Client: My target is a DUF3293 domain-containing protein from Actinomycetospora. The site mixes exposed arginines and acidic loops with small residues and aromatic rings. How does a binder satisfy those charges while finding something to pack against?

The target sequence is: MAERVERFAGYAQARLRVRWHGGGTTELRPADEGTGDFPFDGPVHVLTAHNPGPERLDAAENQRRQEALVAELPAEVETWCGDAGAVDGSHVEESVVVRRLSDETAVALAARYGQDAIFRWTAEAWSILPCDGGEPLHRGWRTRSVGSGRGDRPD

My starting 90-residue minibinder is: MFAMTKEEIKKAEERYEKFSKIYEEKRPLFEELVERVKSGEIEKTEEVEELLKELKFLSGDLASPLGVAEEDIERLEELADEIDELLKKH

Backbone model:
């Protein structure tokens, strides 16, 4: 099992893909510095119920957990489908991207599903928020459109 | 959340080294494109803008020791060839 330090180093290099409601996909990758155009109207959190802690569960159990997490979200939030994981595709975790959730609520929800951390994306930073009360790690980010959507996305 | 194994970390470091080596080998070519577009010698068409965007995105991998995909390496090589061909036409 990987140590906490090694896990968070991997999280710091994870990529996010966001699938927009009208089609199209944006890939985010972290960067040491710099930001781009921020595509949301405010901060978002990226939540997964997949693979609690250092564990690796089968796909059916991960899917059931993710469905349960999404069902717990308040009615007033806005959501997008996405996934996060290693750039080489060795780890891909379905995720929900959520607007209008507080840091505290997002962290508490993820912690109930055994997660070590969540992601937060703002105009200023791509951040890793530990679920154990540790200090956030803040990074820059870069994006690109994937597939035929060459930077176009419906909002 | 996922956890990378030691083997996966080692493979990621190998991809980073390979990417960095290719990038540094091709850096004069990339800098030539940027300079000739900046000077106006090459018109900033949609095609040229797309090449510049891709180059900027991939260059971020130089600061991502665990974040280089094999597809990035392949795309970097392809991008270098496309830029070389474009520069030869101008």
């Amino acid at each position: 099992m990987a140590e906490r330090v090694e896990r968070f180093a991997g999280y710091a290099q994870a990529r996010l893909r966001v699938r927009w409601h009208g089609g199209g996909t944006t890939e985010l990758r972290p960067a040491d510095e710099g930001t781009g155009d921020f595509p949301f109207d405010g901060p978002v959190h990226v939540l997964t119920a997949h693979n609690p802690g250092p564990e690796r569960l089968d796909a059916a159990e991960n899917q059931r957990r993710q469905e349960a997490l999404v069902a717990e979200l308040p009615a007033e939030v806005e959501t997008w489908c996405g996934d996060a994981g290693a750039v080489d595709g060795s780890h891909v975790e379905e995720s929900v991207v959520v607007r209008r959730l507080s840091d505290e609520t997002a962290v508490a929800l993820a912690a109930r599903y055994g997660q070590d951390a969540i992601f937060r994306w703002t105009a200023e930073a791509w951040s890793i928020l530990p679920c154990d009360g540790g200090e956030p790690l803040h990074r820059g980010w870069r994006t690109r459109s994937v597939g035929s959507g060459r930077g176009d996305r419906p909002d | 959340m996922f956890a990378m194994t030691k083997e996966e970390i080692k493979k990621a470091e190998e991809r980073y080294e390979k990417f960095s080596k290719i990038y540094e080998e091709k850096r004069p070519l990339f800098e030539e494109l940027v300079e000739r577009v900046k000077s106006g010698e090459i018109e900033k068409t949609e095609e040229v803008e797309e090449l510049l965007k891709e180059l900027k995105f991939l260059s971020g991998d130089l600061a991502s020791p665990l974040g280089v995909a094999e597809e990035d390496i392949e795309r970097l090589e392809e991008l270098a060839d496309e830029i070389d061909e474009l520069l030869k036409k101008h």

Consultant: Initially, binder F2 lies against target A14, G85, H91 and E93, while binder F57 rests on target R29 and R142 to R144. All structures here, and every call on whether binding rises, falls or holds, come from computation rather than measurement. Each design modifies the best so far, called the reference.

Client: How would you classify the effect of G67->Q on binding?

Consultant: Predicted binding increases. Glycine in this binder loop only grazes the target. Glutamine hydrogen-bonds to target Q13 and the backbone of P30 and packs against P30, while its own backbone bonds to R29. A neutral amide, both donor and acceptor, seems to suit this polar spot. Q67 enters the reference.

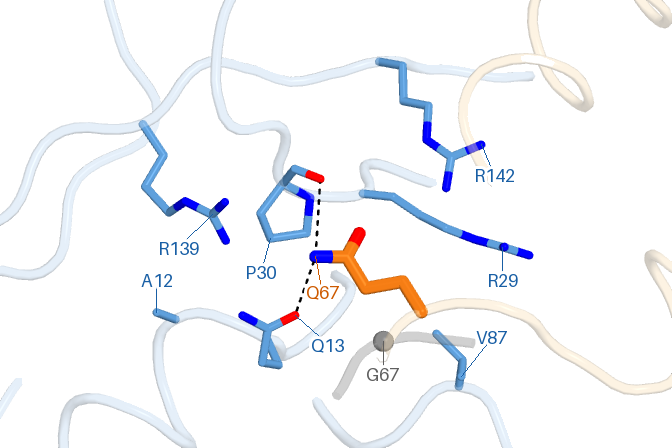
G67->Q near target Q13, R29 and P30, with the old side chain gray, the new one orange and target residues blue. In every panel, a dashed line is a polar contact in that particular model; some don't hold up in repeat predictions, and the text doesn't count them.

Client: Would L66->V with D72->V compromise the binder's hold?

Consultant: Yes, severely, according to the prediction, which finds no reliable placement. Binder loop residue L66 normally leans on target Q13, and D72, in the third helix, forms salt bridges with target R29 and R144. Valine shortens the former and removes the latter's charge; either could be responsible.

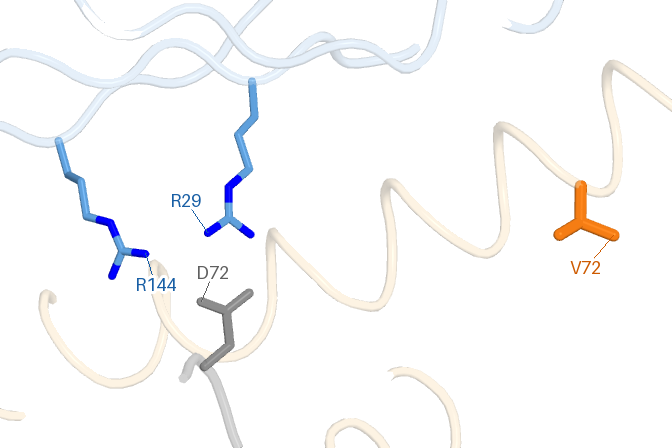
D72->V overlaid on the reference pose, beside target R29 and R144.

Client: Is F2->Y with F57->M a gain, a loss or neutral?

Consultant: Neutral, as modelled. Near the binder's N-terminus, F2 touches target H91 in the reference, and tyrosine adds A14, G85 and A86. In the second helix, methionine keeps only target R144 of F57's partners. Better packing at one end may offset poorer packing at the other. Neither change is kept.

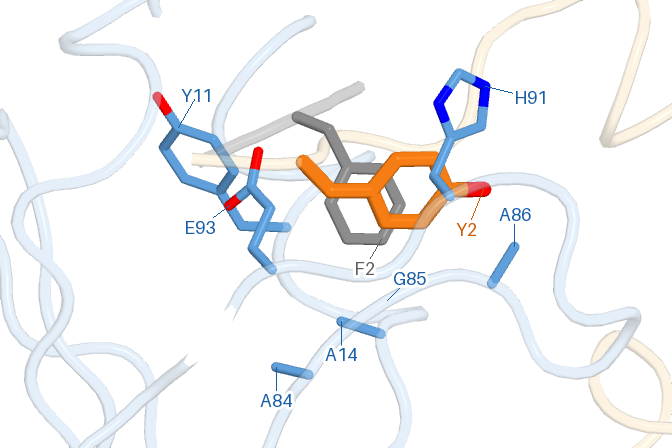
F2->Y among target A14, G85, A86 and H91.

Client: What's the verdict on S64->E?

Consultant: Unfavourable, with much weaker predicted binding. Serine, in the loop after the binder's second helix, brushes target P30 and R142. With glutamate the binder shifts, leaving that residue only skimming target R17 and R150, and binder E8 loses target S90 and H91. The larger, charged side chain appears poorly accommodated in this reference.

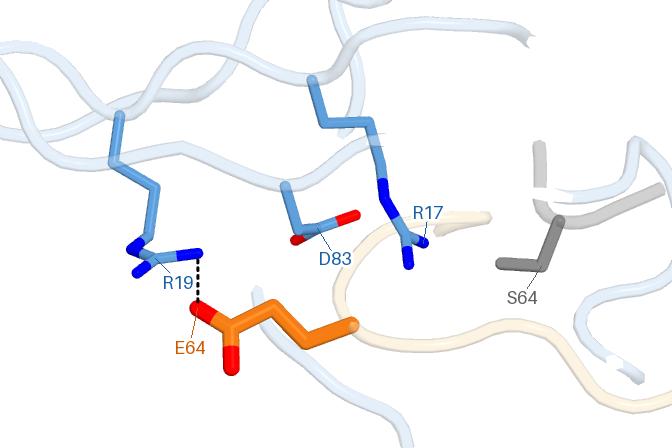
S64->E near target R17, R19 and D83, with the old binder overlaid on the new pose.

Client: How would you characterise L66->I with Q67->K?

Consultant: Computed binding suffers badly, and no dependable pose emerges. Isoleucine moves the branch in the side chain touching target Q13. Lysine replaces the amide bonded to Q13 and P30 with a positive charge near target arginines. Repulsion is plausible, but the two changes cannot be separated.

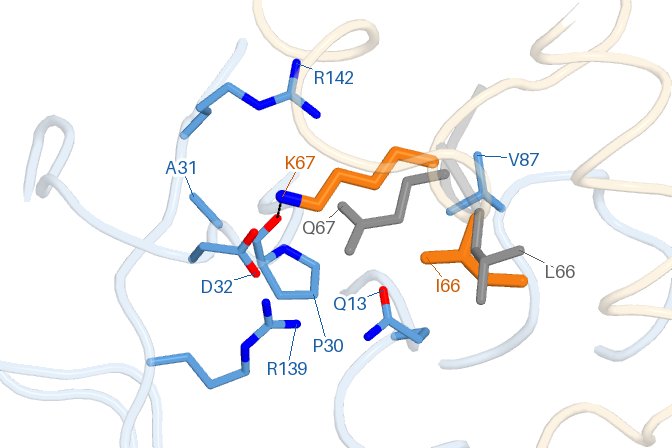
L66->I and Q67->K near target Q13, P30, R139 and R142.

Client: Do F57->H and A63->L increase binding, decrease it or leave it unchanged?

Consultant: They decrease predicted binding sharply, leaving the complex uncertain. Both lie in the binder's second helix. Histidine offers a smaller, more polar ring to target R29 and R142 to R144, and leucine adds bulk where alanine just reaches target D32. Poorer packing or crowding could explain it.

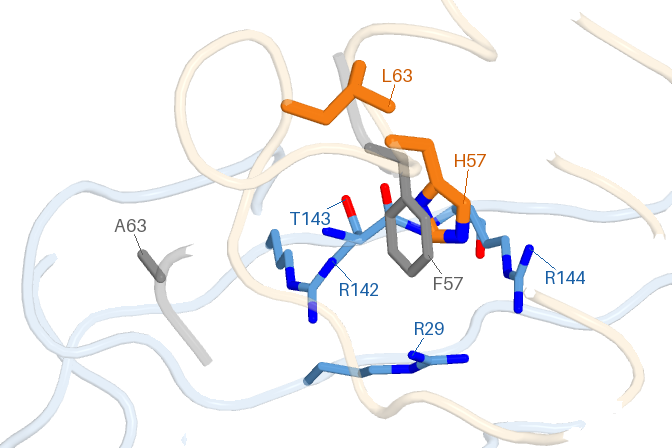
F57->H and A63->L overlaid on the reference pose, near target R29 and R142 to R144.

Client: Would Q67->R with D72->E weaken the hold?

Consultant: Very likely, and by a lot: the prediction cannot settle on a pose. Arginine replaces the amide serving target Q13 and P30, again bringing positive charge near target R29. Glutamate keeps D72's charge, but its extra length might misalign the bridges to R29 and R144.

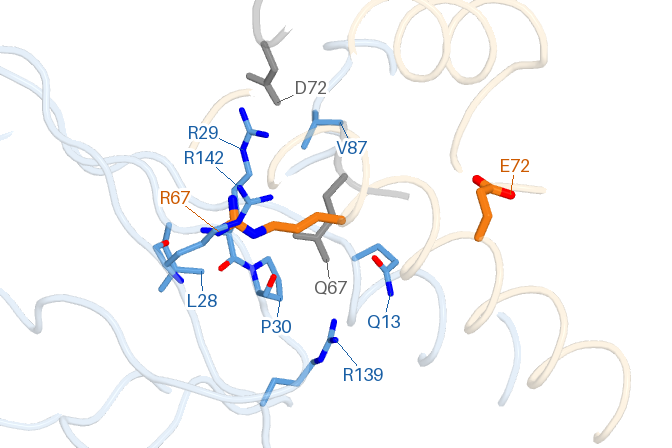
Q67->R and D72->E overlaid on the reference pose, near target Q13, R29 and P30.

Client: How would you label E8->K?

Consultant: A large predicted loss, with no trustworthy docking. E8, in the binder's first helix, hydrogen-bonds to target S90 and H91 and packs on H91. Lysine cannot accept hydrogen bonds as glutamate does, which may matter in this reference.

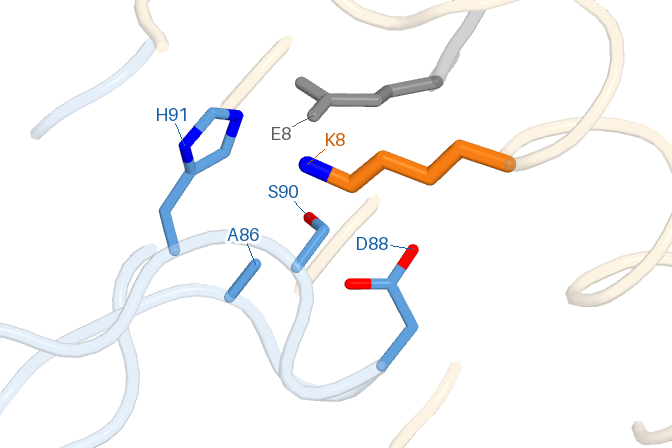
E8->K overlaid on the reference pose, beside target D88, S90 and H91.

Client: And your verdict on E8->K together with D61->N?

Consultant: Favourable: modelled binding improves. K8 bonds to target S90 but gives up H91. In the second helix, N61 trades aspartate's salt bridges with target R29 and R142 for a hydrogen bond to R142. Binder F2 also gains target G10, Y11 and A84. Since E8->K alone fares poorly, N61 makes the difference in this pairing, though the contacts don't show why. Both join the reference.

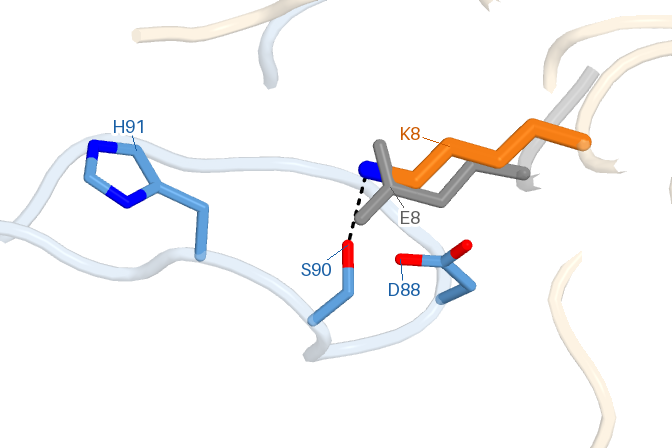
E8->K beside target D88, S90 and H91.

Client: What effect does F57->Y have?

Consultant: Predicted binding suffers. Tyrosine still packs on target R142 to R144 and adds hydrogen bonds to E27 and R29, but it stops packing on R29, and binder D72 loses its bridge to R144. The new bonds apparently fail to repay that disturbance, so F57 stays.

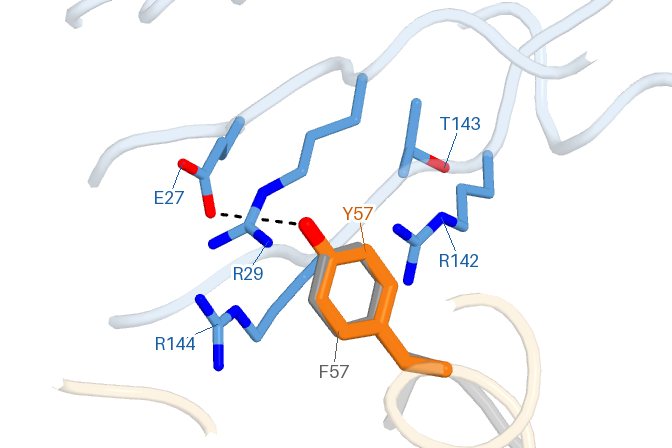
F57->Y among target E27, R29 and R142 to R144.

Client: How do you classify F2->E with N61->M?

Consultant: As a steep decrease in expected binding, without a credible pose. F2 now nestles among target G10, Y11, A84, G85 and H91, where glutamate would probably bury a charge near target E93. Methionine also gives up the amide through which N61 bonds to target R142.

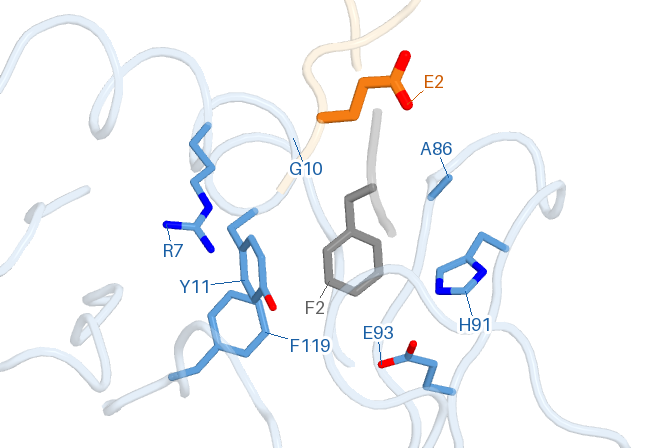
F2->E overlaid on the reference pose, near target G10, Y11, H91 and E93.

Client: Would K8->H compromise the hold?

Consultant: Unlikely; the predicted hold stays about the same. Histidine preserves lysine's hydrogen bond to target S90, suggesting that either polar side chain serves here, although binder F2 loses target Y11 and A84. The reference keeps K8.

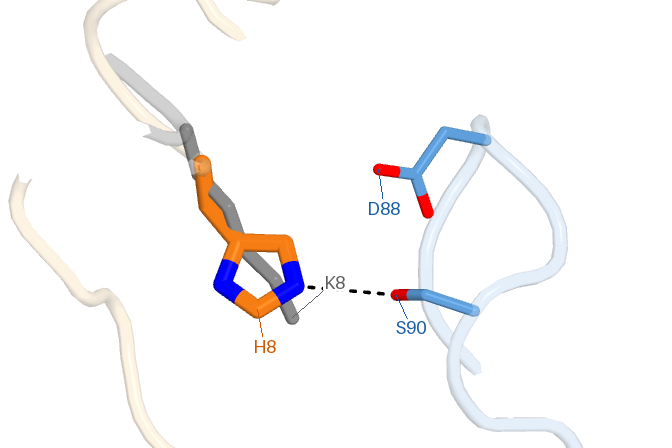
K8->H beside target D88 and S90.

Client: Gain, loss or neutral for G60->A with S64->E?

Consultant: A predicted gain. In the binder's second helix, A60 packs on target R142, which glycine scarcely reaches. Unlike the loosely engaged serine, E64 forms a salt bridge with target R139, packs on A31 and bonds to the backbone of D32, despite that residue's like charge. Binder Q67 adds a bond to R142.

Alanine may steady the helix and position the glutamate. However, the reference has also acquired K8 and N61 since S64->E fared badly, so A60 cannot take sole credit. Both changes carry forward.

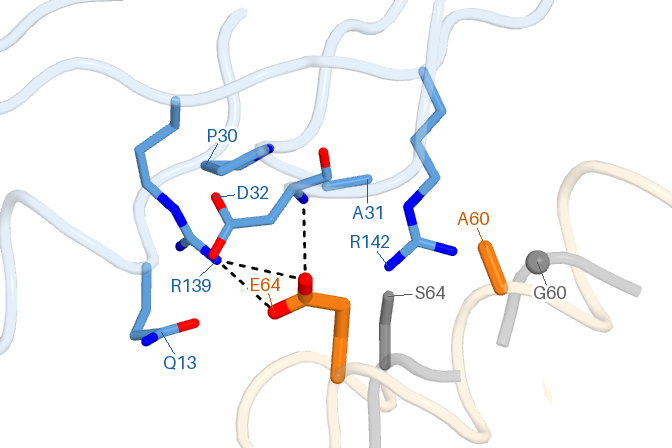
G60->A and S64->E near target A31, D32, R139 and R142.

Client: What's the verdict on F57->D with V68->E?

Consultant: Unfavourable, with far weaker computed binding and no convincing placement. Aspartate might seem suited to target R29, R142 and R144, but it sacrifices the broad surface packed against them. Glutamate adds charge to the binder loop where V68 lightly touches target V87. Either could hurt.

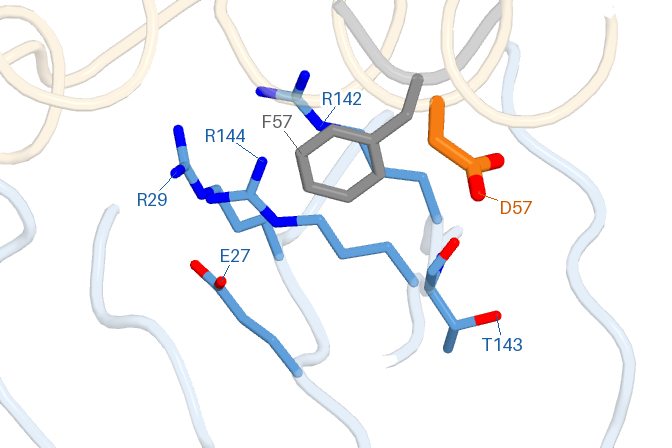
F57->D overlaid on the reference pose, near target R29 and R142 to R144.

Client: How would you characterise M1->N with F2->L?

Consultant: Predicted binding suffers greatly. Binder M1 makes only glancing contacts, whereas asparagine hydrogen-bonds widely, including to target H50, G53 and D116. Leucine retains target Y11, A84, G85 and E93 and adds F119, but loses G10, A14 and H91. Elsewhere, binder K8 loses target S90, and binder E71 its bridge to target R15. The rearranged terminus may cost more than its new bonds supply.

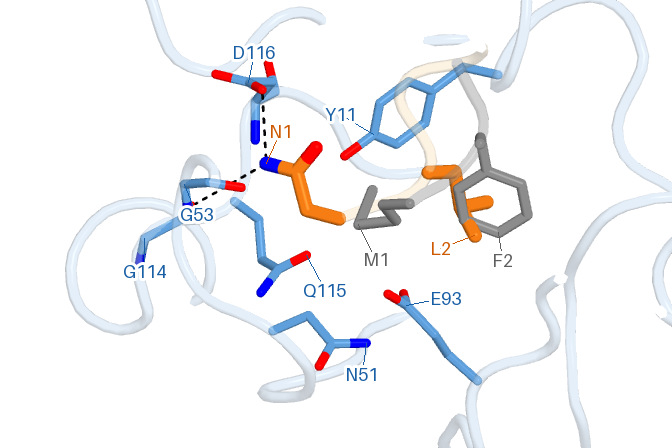
M1->N and F2->L near target Y11, G53, E93 and D116.

Client: Which design is best overall?

Consultant: The one combining E8->K, G60->A, D61->N, S64->E and G67->Q. It has a confidently modelled interface and is predicted to bind far better than the start.

Its sequence is: MFAMTKEKIKKAEERYEKFSKIYEEKRPLFEELVERVKSGEIEKTEEVEELLKELKFLSANLAEPLQVAEEDIERLEELADEIDELLKKH

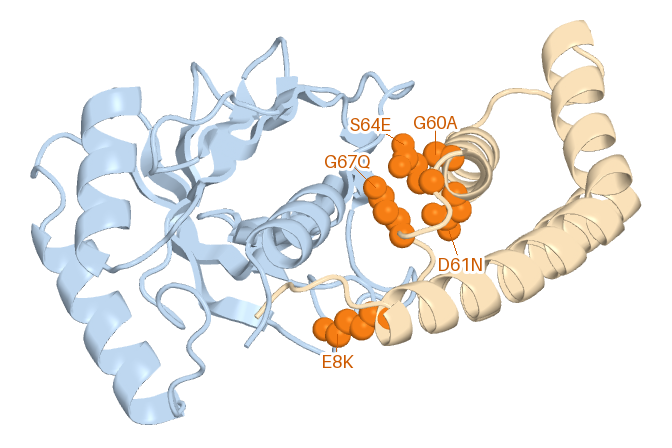
The whole final complex, with the target pale blue, the binder pale orange and side chains differing from the start as orange spheres.

Client: So what does this target want from a binder?

Consultant: The predictions favor an aromatic ring at binder position 2, against target G10, Y11 and H91, and phenylalanine at 57, across the target arginines, though methionine is tolerated alongside Y2. They favor glutamine at 67 for target Q13 and P30, and A60 with N61 against target R142. In that setting, glutamate at 64 reaches target R139, and lysine or histidine at 8 bonds to target S90. The best design also retains binder L66 on target Q13, and binder E71 and D72 paired with target R15, R29 and R144.

They disfavor tyrosine at 57, and K8 or E64 introduced alone into the early reference. On weaker evidence, from paired changes, avoid acids at 2 and 57, positive charge at 67, and replacing L66 or D72. Extra hydrogen bonds do not reliably improve predicted binding when existing packing and salt bridges are lost.